Changing an antibody Fv against a putative DUF971 protein from Ichthyocystis

Target sequence: MTNRSESPQKIVVDQTKKEVEFNYSNGNYRLSFEFLRTHAPSADVKNPVTGKFNFTANKKDIGITNAESVGNYAVRFFFSDGHNSGIFSWEYIKWLIKNHDELWQAYQKIANNNQTPS

Starting binder, with heavy (HC) and light (LC) chains each numbered sequentially: VH: EVQLVESGGGLVQPGGSLRLSCAASGFDFSDYYMNWVRQAPGKGLEWVGEILTKSKGGTTHYAESVKGRFTISRDDSKNSLYLQMNSLKTEDTAVYYCARFPSYMTDDYLIIDREAPWGQGTTVTVSS VL: DIVMTQTPLSLSVTPGQPASISCKSSQSLRGIFGNNGLNWVLQKPGQSPQRLIYEASNLSSGVPDRFSGSGSGTDFTLKISRVEAEDVGVYYCMQSRKYLTFGQGTKLEIK

In silico complex, binder last:
């Protein structure tokens, strides 16, 4: 039996804050556009065999220009850099929310090293 | 859970008045455009009117068949939508539904509203 | 005003078979992002209406994947890949580009 709290009732793409809010019956959660873009479940971002993320640079100002449902089980975001190949399943979104702080800190360490003046 | 519950329907004579209410719960009512839709016995769905959000001025629009006789209002503090019906005609006999429809993309927001509740309806009968 | 025209107005389908309903608008429903203000609404016998599809092709929450929507501009189609007994009712297309306007409805029955 599928738990209704596992899929969002509403998704709000907030262009001002550059965040997506996922509204669930039991709570609401926000993920930034940059986080979603750099952790997209597409092969160019996430290795489909190992599950490790490839670093995706220079997405601080990334936008989301559209979003659409994929069946009853996912959403696809259309990013301003033309990326639209990641299908974010409800399960994957829950995993991203749960692991956000660890994933974000790891990404930012790499991003900060790549932005160091030389 | 998202719910809309209409009330206030009943039997009224032609020329009379009636006020319908729609109680909303389970969502942020103040962020939604709200609509009244009706269905005459054995007929299809017919739009009655809309009211926009406060951020859009609370503007109302009406179908020609009801303009000047019906007034839509909202009270965001009570999560309630209202339809004041005056100068009722037999043609106004219908089940009246309140409905929330998805918001359109704006410069500030894109809203994917996967929940699209309709109320259960309230019956208005206008007969002599 | 935008006029919505549905065909057919009545449809009788053997369970497990596909169904297709056409909706045409008198004006383009296409917005600036290529999205379309076209919705599909089902009213089952004795029930209030429920939205199935919004913006031509997006499924509402809880709607089975056997439903799909397609089309752009003025021509739109709702398809049911395999009709089930619970699918009986009246299907309306509804434009939301400028206020709301409904098609005449298509009654789907199981034969």
């Amino acid at each position: 039996m599928t738990n209704r709290s596992e899929s969002p009732q509403k998704i709000v793409v907030d262009q001002t804050k550059k965040e997506v809010e996922f509204n669930y019956s039991n709570g609401n959660y926000r993920l930034s556009f940059e986080f979603l873009r750099t952790h997209a479940p597409s092969a160019d971002v996430k290795n489909p065999v190992t599950g490790k993320f490839n670093f995706t640079a220079n997405k601080k100002d990334i936008g989301i220009t559209n979003a659409e449902s994929v069946g009853n089980y996912a959403v696809r975001f259309f990013f301003s850099d033309g990326h639209n190949s990641g299908i974010f399943s409800w399960e994957y979104i829950k995993w991203l929310i749960k692991n956000h702080d660890e994933l974000w800190q790891a990404y930012q360490k790499i991003a900060n090293n790549n932005q160091t003046p030389s | 859970e998202v719910q809309l519950v209409e009330s206030g329907g009943g039997l009224v004579q032609p020329g009379g008045s009636l006020r319908l209410s729609c109680a909303a719960s389970g969502f942020d009512f103040s962020d939604y455009y709200m609509n009244w839709v009706r269905q005459a016995p054995g007929k299809g769905l017919e739009w009655v009117g809309e009211i926009l959000t406060k951020s859009k001025g609370g503007t109302t629009h009406y179908a020609e068949s009801v303009k000047g006789r019906f007034t839509i209002s909202r009270d965001d503090s009570k999560n309630s939508l209202y339809l004041q019906m005056n100068s009722l005609k037999t043609e106004d006999t219908a089940v009246y539904y309140c409905a929330r429809f998805p918001s359109y993309m704006t410069d500030d927001y894109l809203i994917i509203d996967r929940e699209a509740p309709w109320g259960q309806g309230t019956t208005v009968t206008v007969s002599s | 005003d935008i006029v919505m025209t549905q065909t057919p107005l009545s449809l009788s389908v053997t369970p497990g078979q596909p169904a297709s309903i056409s909706c045409k608008s008198s004006q383009s429903l296409r917005g600036i992002f290529g999205n379309n203000g076209l919705n599909w609404v089902l009213q089952k016998p004795g029930q209030s209406p429920q939205r199935l599809i919004y913006e031509a092709s997006n499924l509402s929450s809880g709607v089975p994947d056997r439903f799909s929507g397609s089309g752009s501009g003025t021509d739109f189609t709702l398809k049911i890949s395999r009709v089930e007994a619970e699918d009986v009712g009246v299907y309306y297309c509804m434009q939301s580009r400028k206020y709301l306007t409904f098609g005449q409805g298509t009654k789907l029955e199981i034969k």

All structures and binding outcomes here are computed predictions rather than measurements.

1. Problem: Are HC Tyr109→Arg and Ile111→Val together a gain, a loss or a wash? Solution: A predicted loss. Arg109 keeps the tyrosine's packing against target Val12 and Asp14 and adds a salt bridge to Asp14, while Val111 still meets target Lys10 and Val12. The smaller valine may cover that surface less well, and HC Asp108 now sits near the like-charged Asp14, possibly offsetting the bridge.

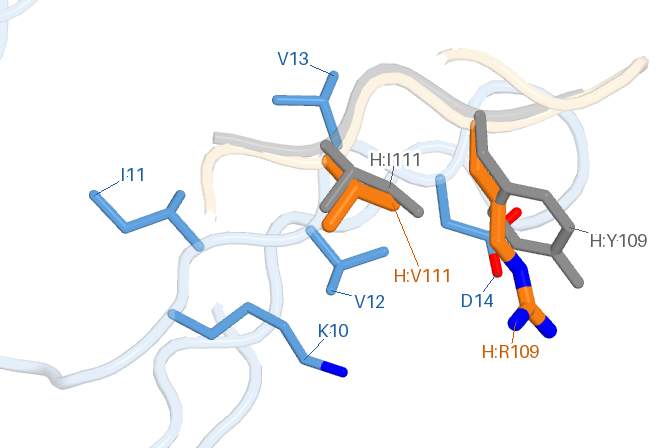
HC Tyr109→Arg and Ile111→Val beside target Lys10 through Asp14, with old side chains gray, new ones orange and target residues blue. Only one of the repeated predictions is pictured each time, with dashes for its possible hydrogen bonds; only those that persist from model to model count as bonds in the text.

2. Problem: Do HC Met105→Gln and Asp113→Gln improve binding to the target? Solution: No, predicted binding is much worse. Met105 has no lasting target contact and Asp113 only grazes target Gln9 and Lys10, yet the mutant cannot be placed reliably. Such sparse contacts do not explain the loss.

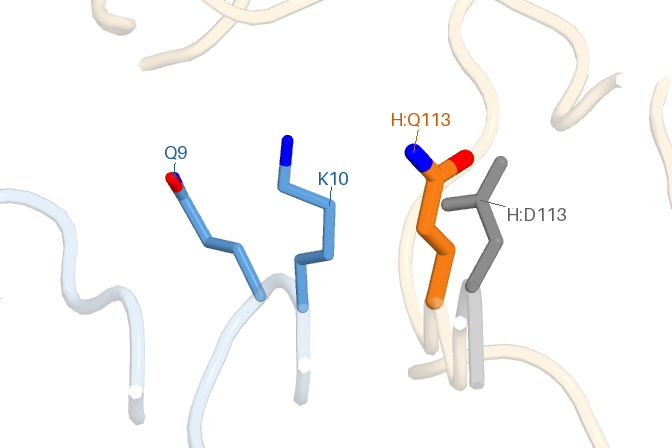
HC Asp113→Gln near target Gln9 and Lys10.

3. Problem: Tighter or looser binding after HC Tyr109→Arg and LC Ser60→Thr? Solution: Looser, as modelled. Arg109 again lies against target Val12 and Asp14, this time without a salt bridge, and Thr60 brushes target Asn72 as serine does. HC Tyr32 gains packing against target Lys10. Losing the ring at 109 may hurt here, but neither change is tested alone.

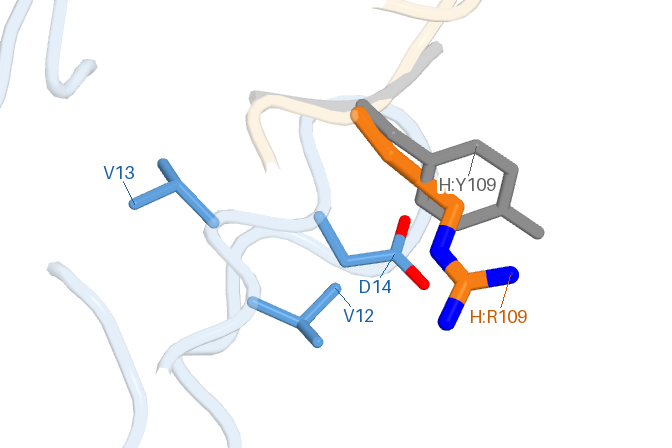
HC Tyr109→Arg beside target Val12, Val13 and Asp14.

4. Problem: Does the mutant with HC Tyr32→Val, Tyr109→Phe and Ile111→Thr bind more tightly than the incumbent, the best design so far? Solution: No, predicted binding is far weaker. Valine cannot reproduce Tyr32's hydrogen bond to target Lys10, Phe109 drops a hydroxyl near target Asp14, and threonine brings polarity where Ile111 covers Lys10 and Val12. Any of these could contribute, and no dependable complex emerges.

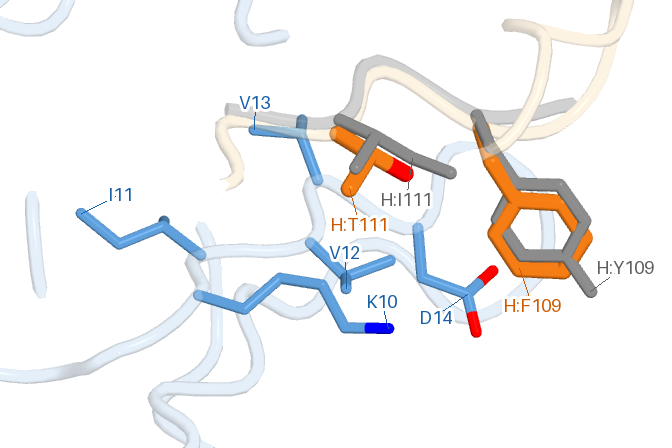
HC Tyr109→Phe and Ile111→Thr along target Lys10 through Asp14.

5. Problem: Quick check on HC Lys56→Asp and Arg114→Ile: gain, loss or wash? Solution: A large predicted gain. Ile114 gives up arginine's hydrogen bond to the target Pro8 backbone, keeps the backbone pairing with Gln9, and extends its packing from Trp90 to Pro8 and Gln9. A compact hydrophobic side chain plausibly suits those proline and tryptophan rings. Elsewhere, the HC Gly26 backbone bonds to target Gln9 and HC Asp31 to target Lys10 and Asn28, while LC Val63 loses its bond to target Asn72. Position 56 makes no stable contact either way, so Ile114 is the likelier cause, though unproven. Both changes carry forward in the new incumbent.

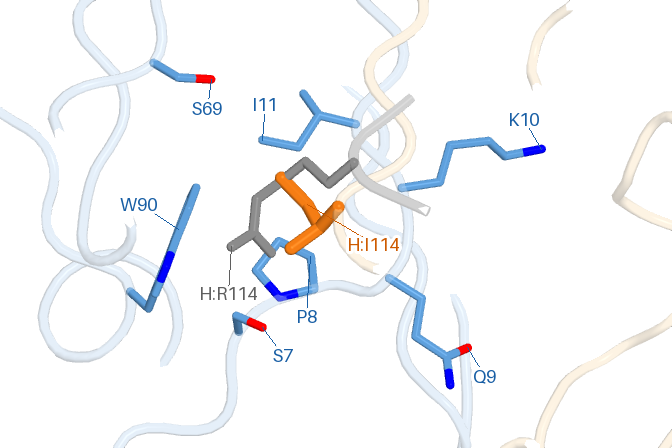
HC Arg114→Ile among target Pro8, Gln9, Ile11 and Trp90.

6. Problem: Do HC Tyr32→Leu and Asp108→Asn improve binding? Solution: No, computed binding is much worse. In the incumbent, Tyr32 rests against target Lys10 and Asp108 pairs backbones with target Gln15; the mutant's placement is uncertain. Asparagine could in principle keep a backbone bond, which casts suspicion on the missing ring.

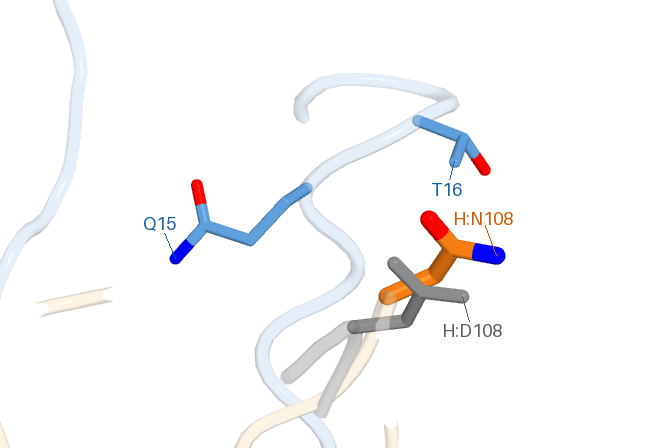
HC Asp108→Asn beside target Gln15 and Thr16.

7. Problem: Tighter or looser after HC Arg100→His, HC Glu115→Thr and LC Asn58→Tyr? Solution: Far looser, by prediction. Beforehand, Glu115 packs against target Gln9, Arg100 skims it, and Asn58 lightly touches target Ser69. Shorter side chains near Gln9 or a bulky ring near Ser69 may fit badly, but there is no trustworthy mutant complex to check.

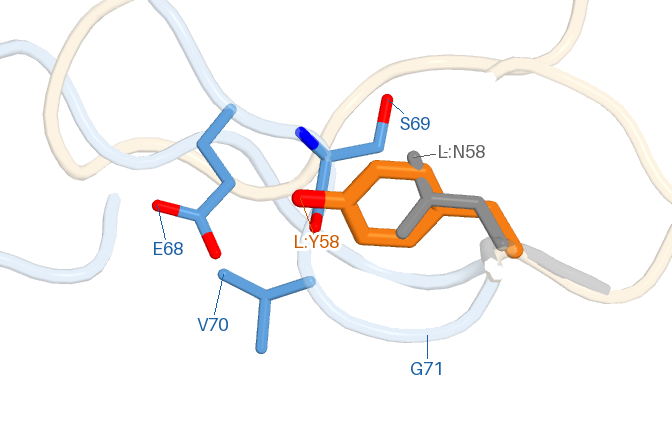
LC Asn58→Tyr overlaid on the earlier design's pose, near target Glu68 through Gly71.

8. Problem: Does the mutant with HC Arg100→Ile, HC Ile114→Ser and LC Ser60→Gln bind more tightly than the incumbent? Solution: No, it is expected to bind far more weakly. Arg100 hardly reaches the target and Ser60 has no persistent contact, whereas Ile114 nestles against target Pro8, Gln9 and Trp90. Small, polar serine probably leaves that patch uncovered, although the mutant's binding geometry is unresolved.

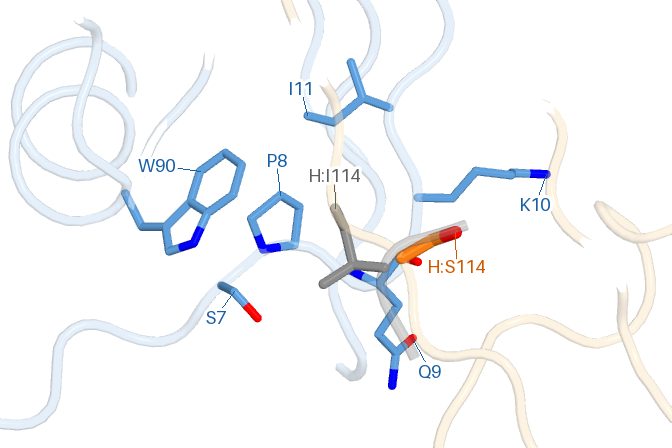
HC Ile114→Ser overlaid on the earlier design's pose, near target Pro8, Gln9 and Trp90.

9. Problem: Gain, loss or wash for HC Asp31→Tyr and Tyr109→His? Solution: A modelled loss. Tyr31 preserves the hydrogen bonds to target Lys10 and Asn28 and adds packing against Asn28. His109 meets target Val12 and Asp14 as tyrosine does. The contacts offer no clear reason for the decline.

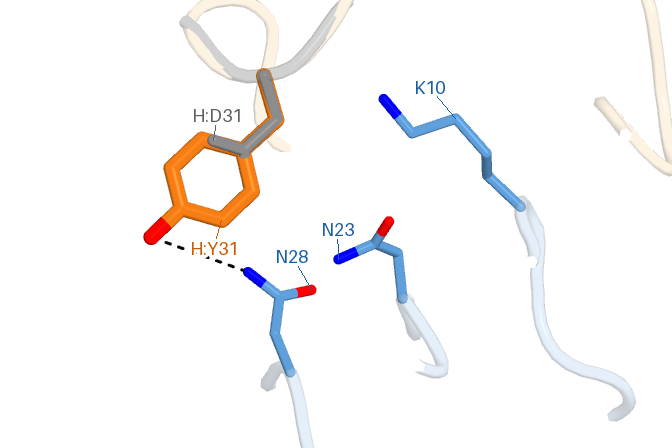
HC Asp31→Tyr with target Lys10, Asn23 and Asn28.

10. Problem: Do HC Gly26→Gln, HC Asp108→Phe and LC Leu59→Val improve binding? Solution: No, they worsen predicted binding. The backbone bonds from HC 26 to target Gln9 and HC 108 to target Gln15 survive, and Val59 grazes target Ser69 as well as Gly71. The larger HC side chains gain no packing, so they may add bulk without benefit.

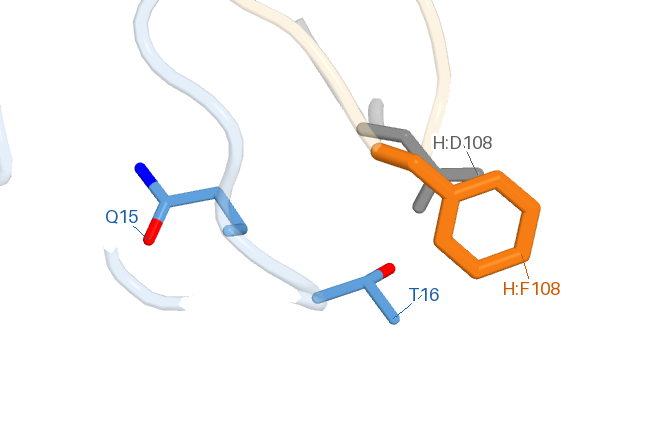
HC Asp108→Phe beside target Gln15 and Thr16.

11. Problem: Tighter or looser after HC Asp31→Ala, Asp107→Ser and Glu115→Asp? Solution: Much looser, as computed. Ala31 retains the backbone bond to target Lys10 but loses the side-chain hydrogen bond to Asn28. Ser107 picks up a faint contact with target Gln15, and Asp115 stays against target Gln9. The missing Asn28 bond may contribute, but its effect is not isolated.

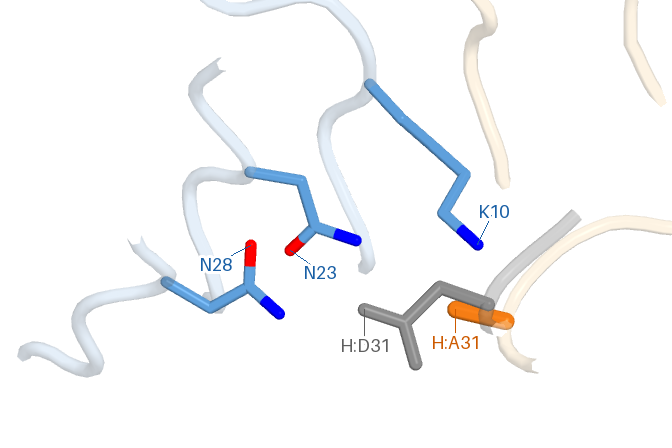
HC Asp31→Ala with target Lys10, Asn23 and Asn28.

12. Problem: Does the mutant with HC Arg100→Val, Asp113→Tyr and Glu115→Leu bind more tightly than the incumbent? Solution: No, predicted binding is weaker. Val100 loses a marginal contact with target Gln9, Tyr113 now packs against target Lys10, and Leu115 adds backbone pairing with Gln9. The richer contacts do not explain the result; the original charged residues might help shape the binder's loop.

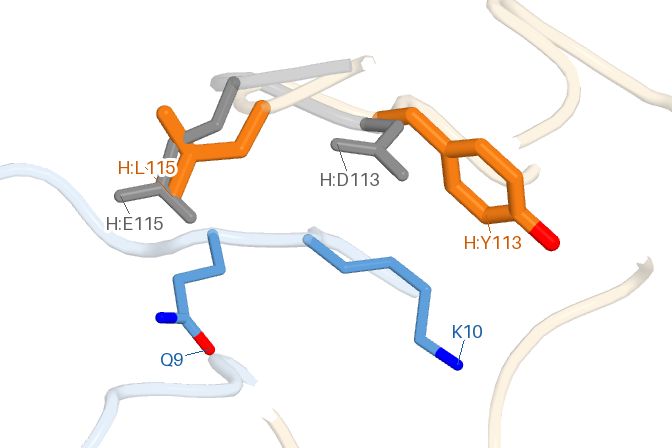
HC Glu115→Leu and Asp113→Tyr near target Gln9 and Lys10.

13. Problem: Quick check on HC Tyr33→Asn, HC Tyr109→Arg and LC Phe33→Tyr: gain, loss or wash? Solution: A predicted gain. Before and after, HC 33 lacks a steady contact, HC 109 lies against target Val12 and Asp14, and LC 33 leans on target Gln15, so the contacts leave the gain unexplained. Arginine could complement acidic Asp14, but it also appears in mutants 1 and 3, suggesting that the accompanying changes or the new background matter. All three changes join the incumbent.

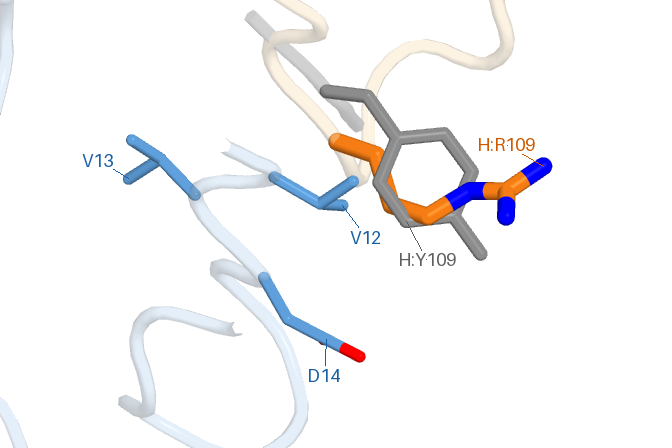
HC Tyr109→Arg alongside target Val12, Val13 and Asp14.

14. Problem: Do HC Tyr32→Thr and Leu110→Thr improve binding? Solution: No, modelled binding is far worse. In the incumbent, Leu110 pairs backbones with target Val13 and packs against Val13 and Asn66, while Tyr32 covers target Lys10. Smaller, polar threonines probably cannot supply that packing, and no convincing bound arrangement appears.

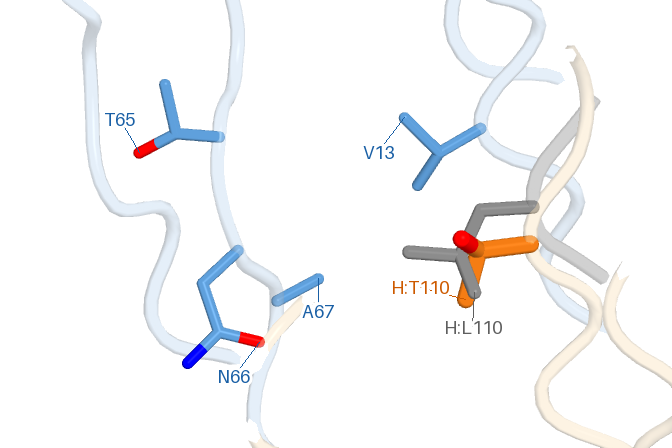
HC Leu110→Thr among target Val13, Thr65, Asn66 and Ala67.

15. Problem: Tighter or looser after HC Tyr32→Arg and Asp113→Phe? Solution: Far looser, by prediction. Arg32 replaces the ring against target Lys10 with a positive charge that may repel it. Phe113 adds bulk where aspartate only skims target Gln9 and Lys10. The mutant cannot be positioned with confidence, so both explanations are tentative.

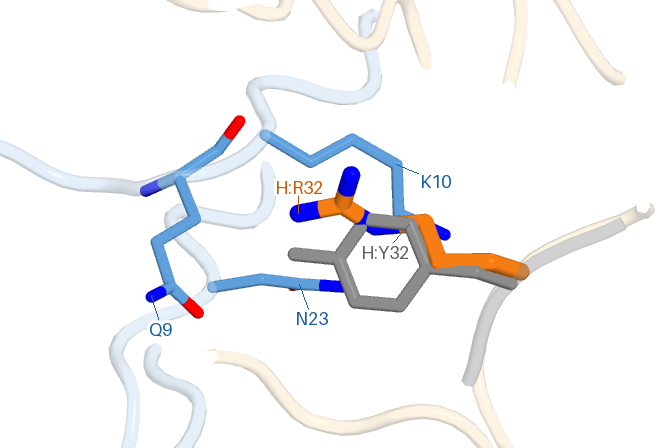
HC Tyr32→Arg overlaid on the earlier design's pose, near target Gln9, Lys10 and Asn23.

16. Problem: Does the mutant with HC Arg100→Lys, Arg109→Leu and Ile114→Thr bind more tightly than the incumbent? Solution: No, computed binding is far weaker. Lys100 keeps the charge near target Gln9, Leu109 removes the charge beside target Asp14, and Thr114 puts a hydroxyl where isoleucine packs against target Gln9 and Ile11. No reliable complex results. As in mutant 8, a small polar residue at 114 is a plausible cause.

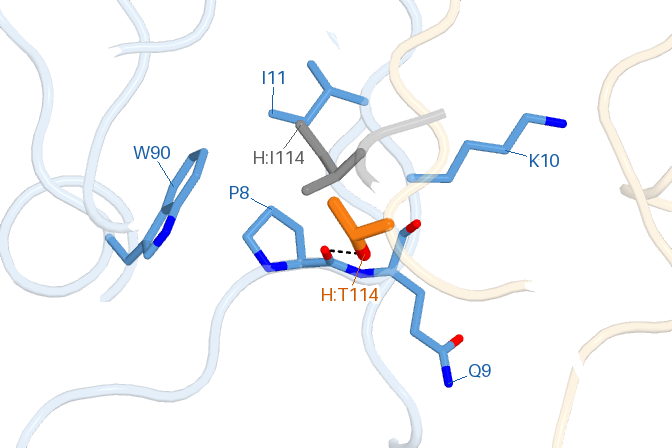
HC Ile114→Thr among target Pro8, Gln9, Ile11 and Trp90.

The best design overall is mutant 13, predicted to bind far better than the start. It carries HC Tyr33→Asn, Lys56→Asp, Tyr109→Arg and Arg114→Ile, plus LC Phe33→Tyr.

Final sequence: VH: EVQLVESGGGLVQPGGSLRLSCAASGFDFSDYNMNWVRQAPGKGLEWVGEILTKSDGGTTHYAESVKGRFTISRDDSKNSLYLQMNSLKTEDTAVYYCARFPSYMTDDRLIIDIEAPWGQGTTVTVSS VL: DIVMTQTPLSLSVTPGQPASISCKSSQSLRGIYGNNGLNWVLQKPGQSPQRLIYEASNLSSGVPDRFSGSGSGTDFTLKISRVEAEDVGVYYCMQSRKYLTFGQGTKLEIK

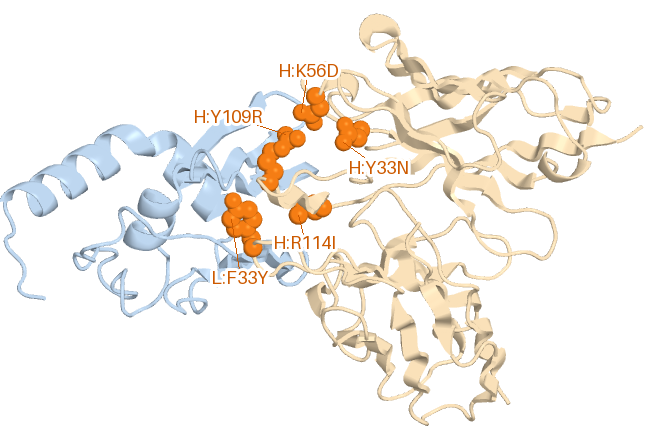
The final complex, with the target pale blue, the binder pale orange and side chains that differ from the start as orange spheres.

The predictions favor a third heavy-chain loop (CDR-H3) running along the target's strand, with HC Asp108, Leu110, Ile112 and Ile114 pairing backbones with target Gln15, Val13, Ile11 and Gln9, respectively. They favor branched hydrophobic side chains at HC 110, 111 and 114; Ile112 is similar but never varied. HC 109 accommodates tyrosine or arginine, depending on context.

Around that core, the favored design has a tyrosine at HC 32 against target Lys10 and a hydrogen-bonding aspartate at HC 31 for target Asn28. LC Tyr33 rests against target Gln15, while LC Tyr54, Asn58 and Leu59 engage target Ala67 through Ser69.

The predictions argue against replacing HC Tyr32, placing small polar residues at HC 110, 111 or 114, and disturbing HC Arg100, Asp113 or Glu115. Every mutant combines changes, so these preferences remain inferences, and added contacts alone do not ensure better predicted binding.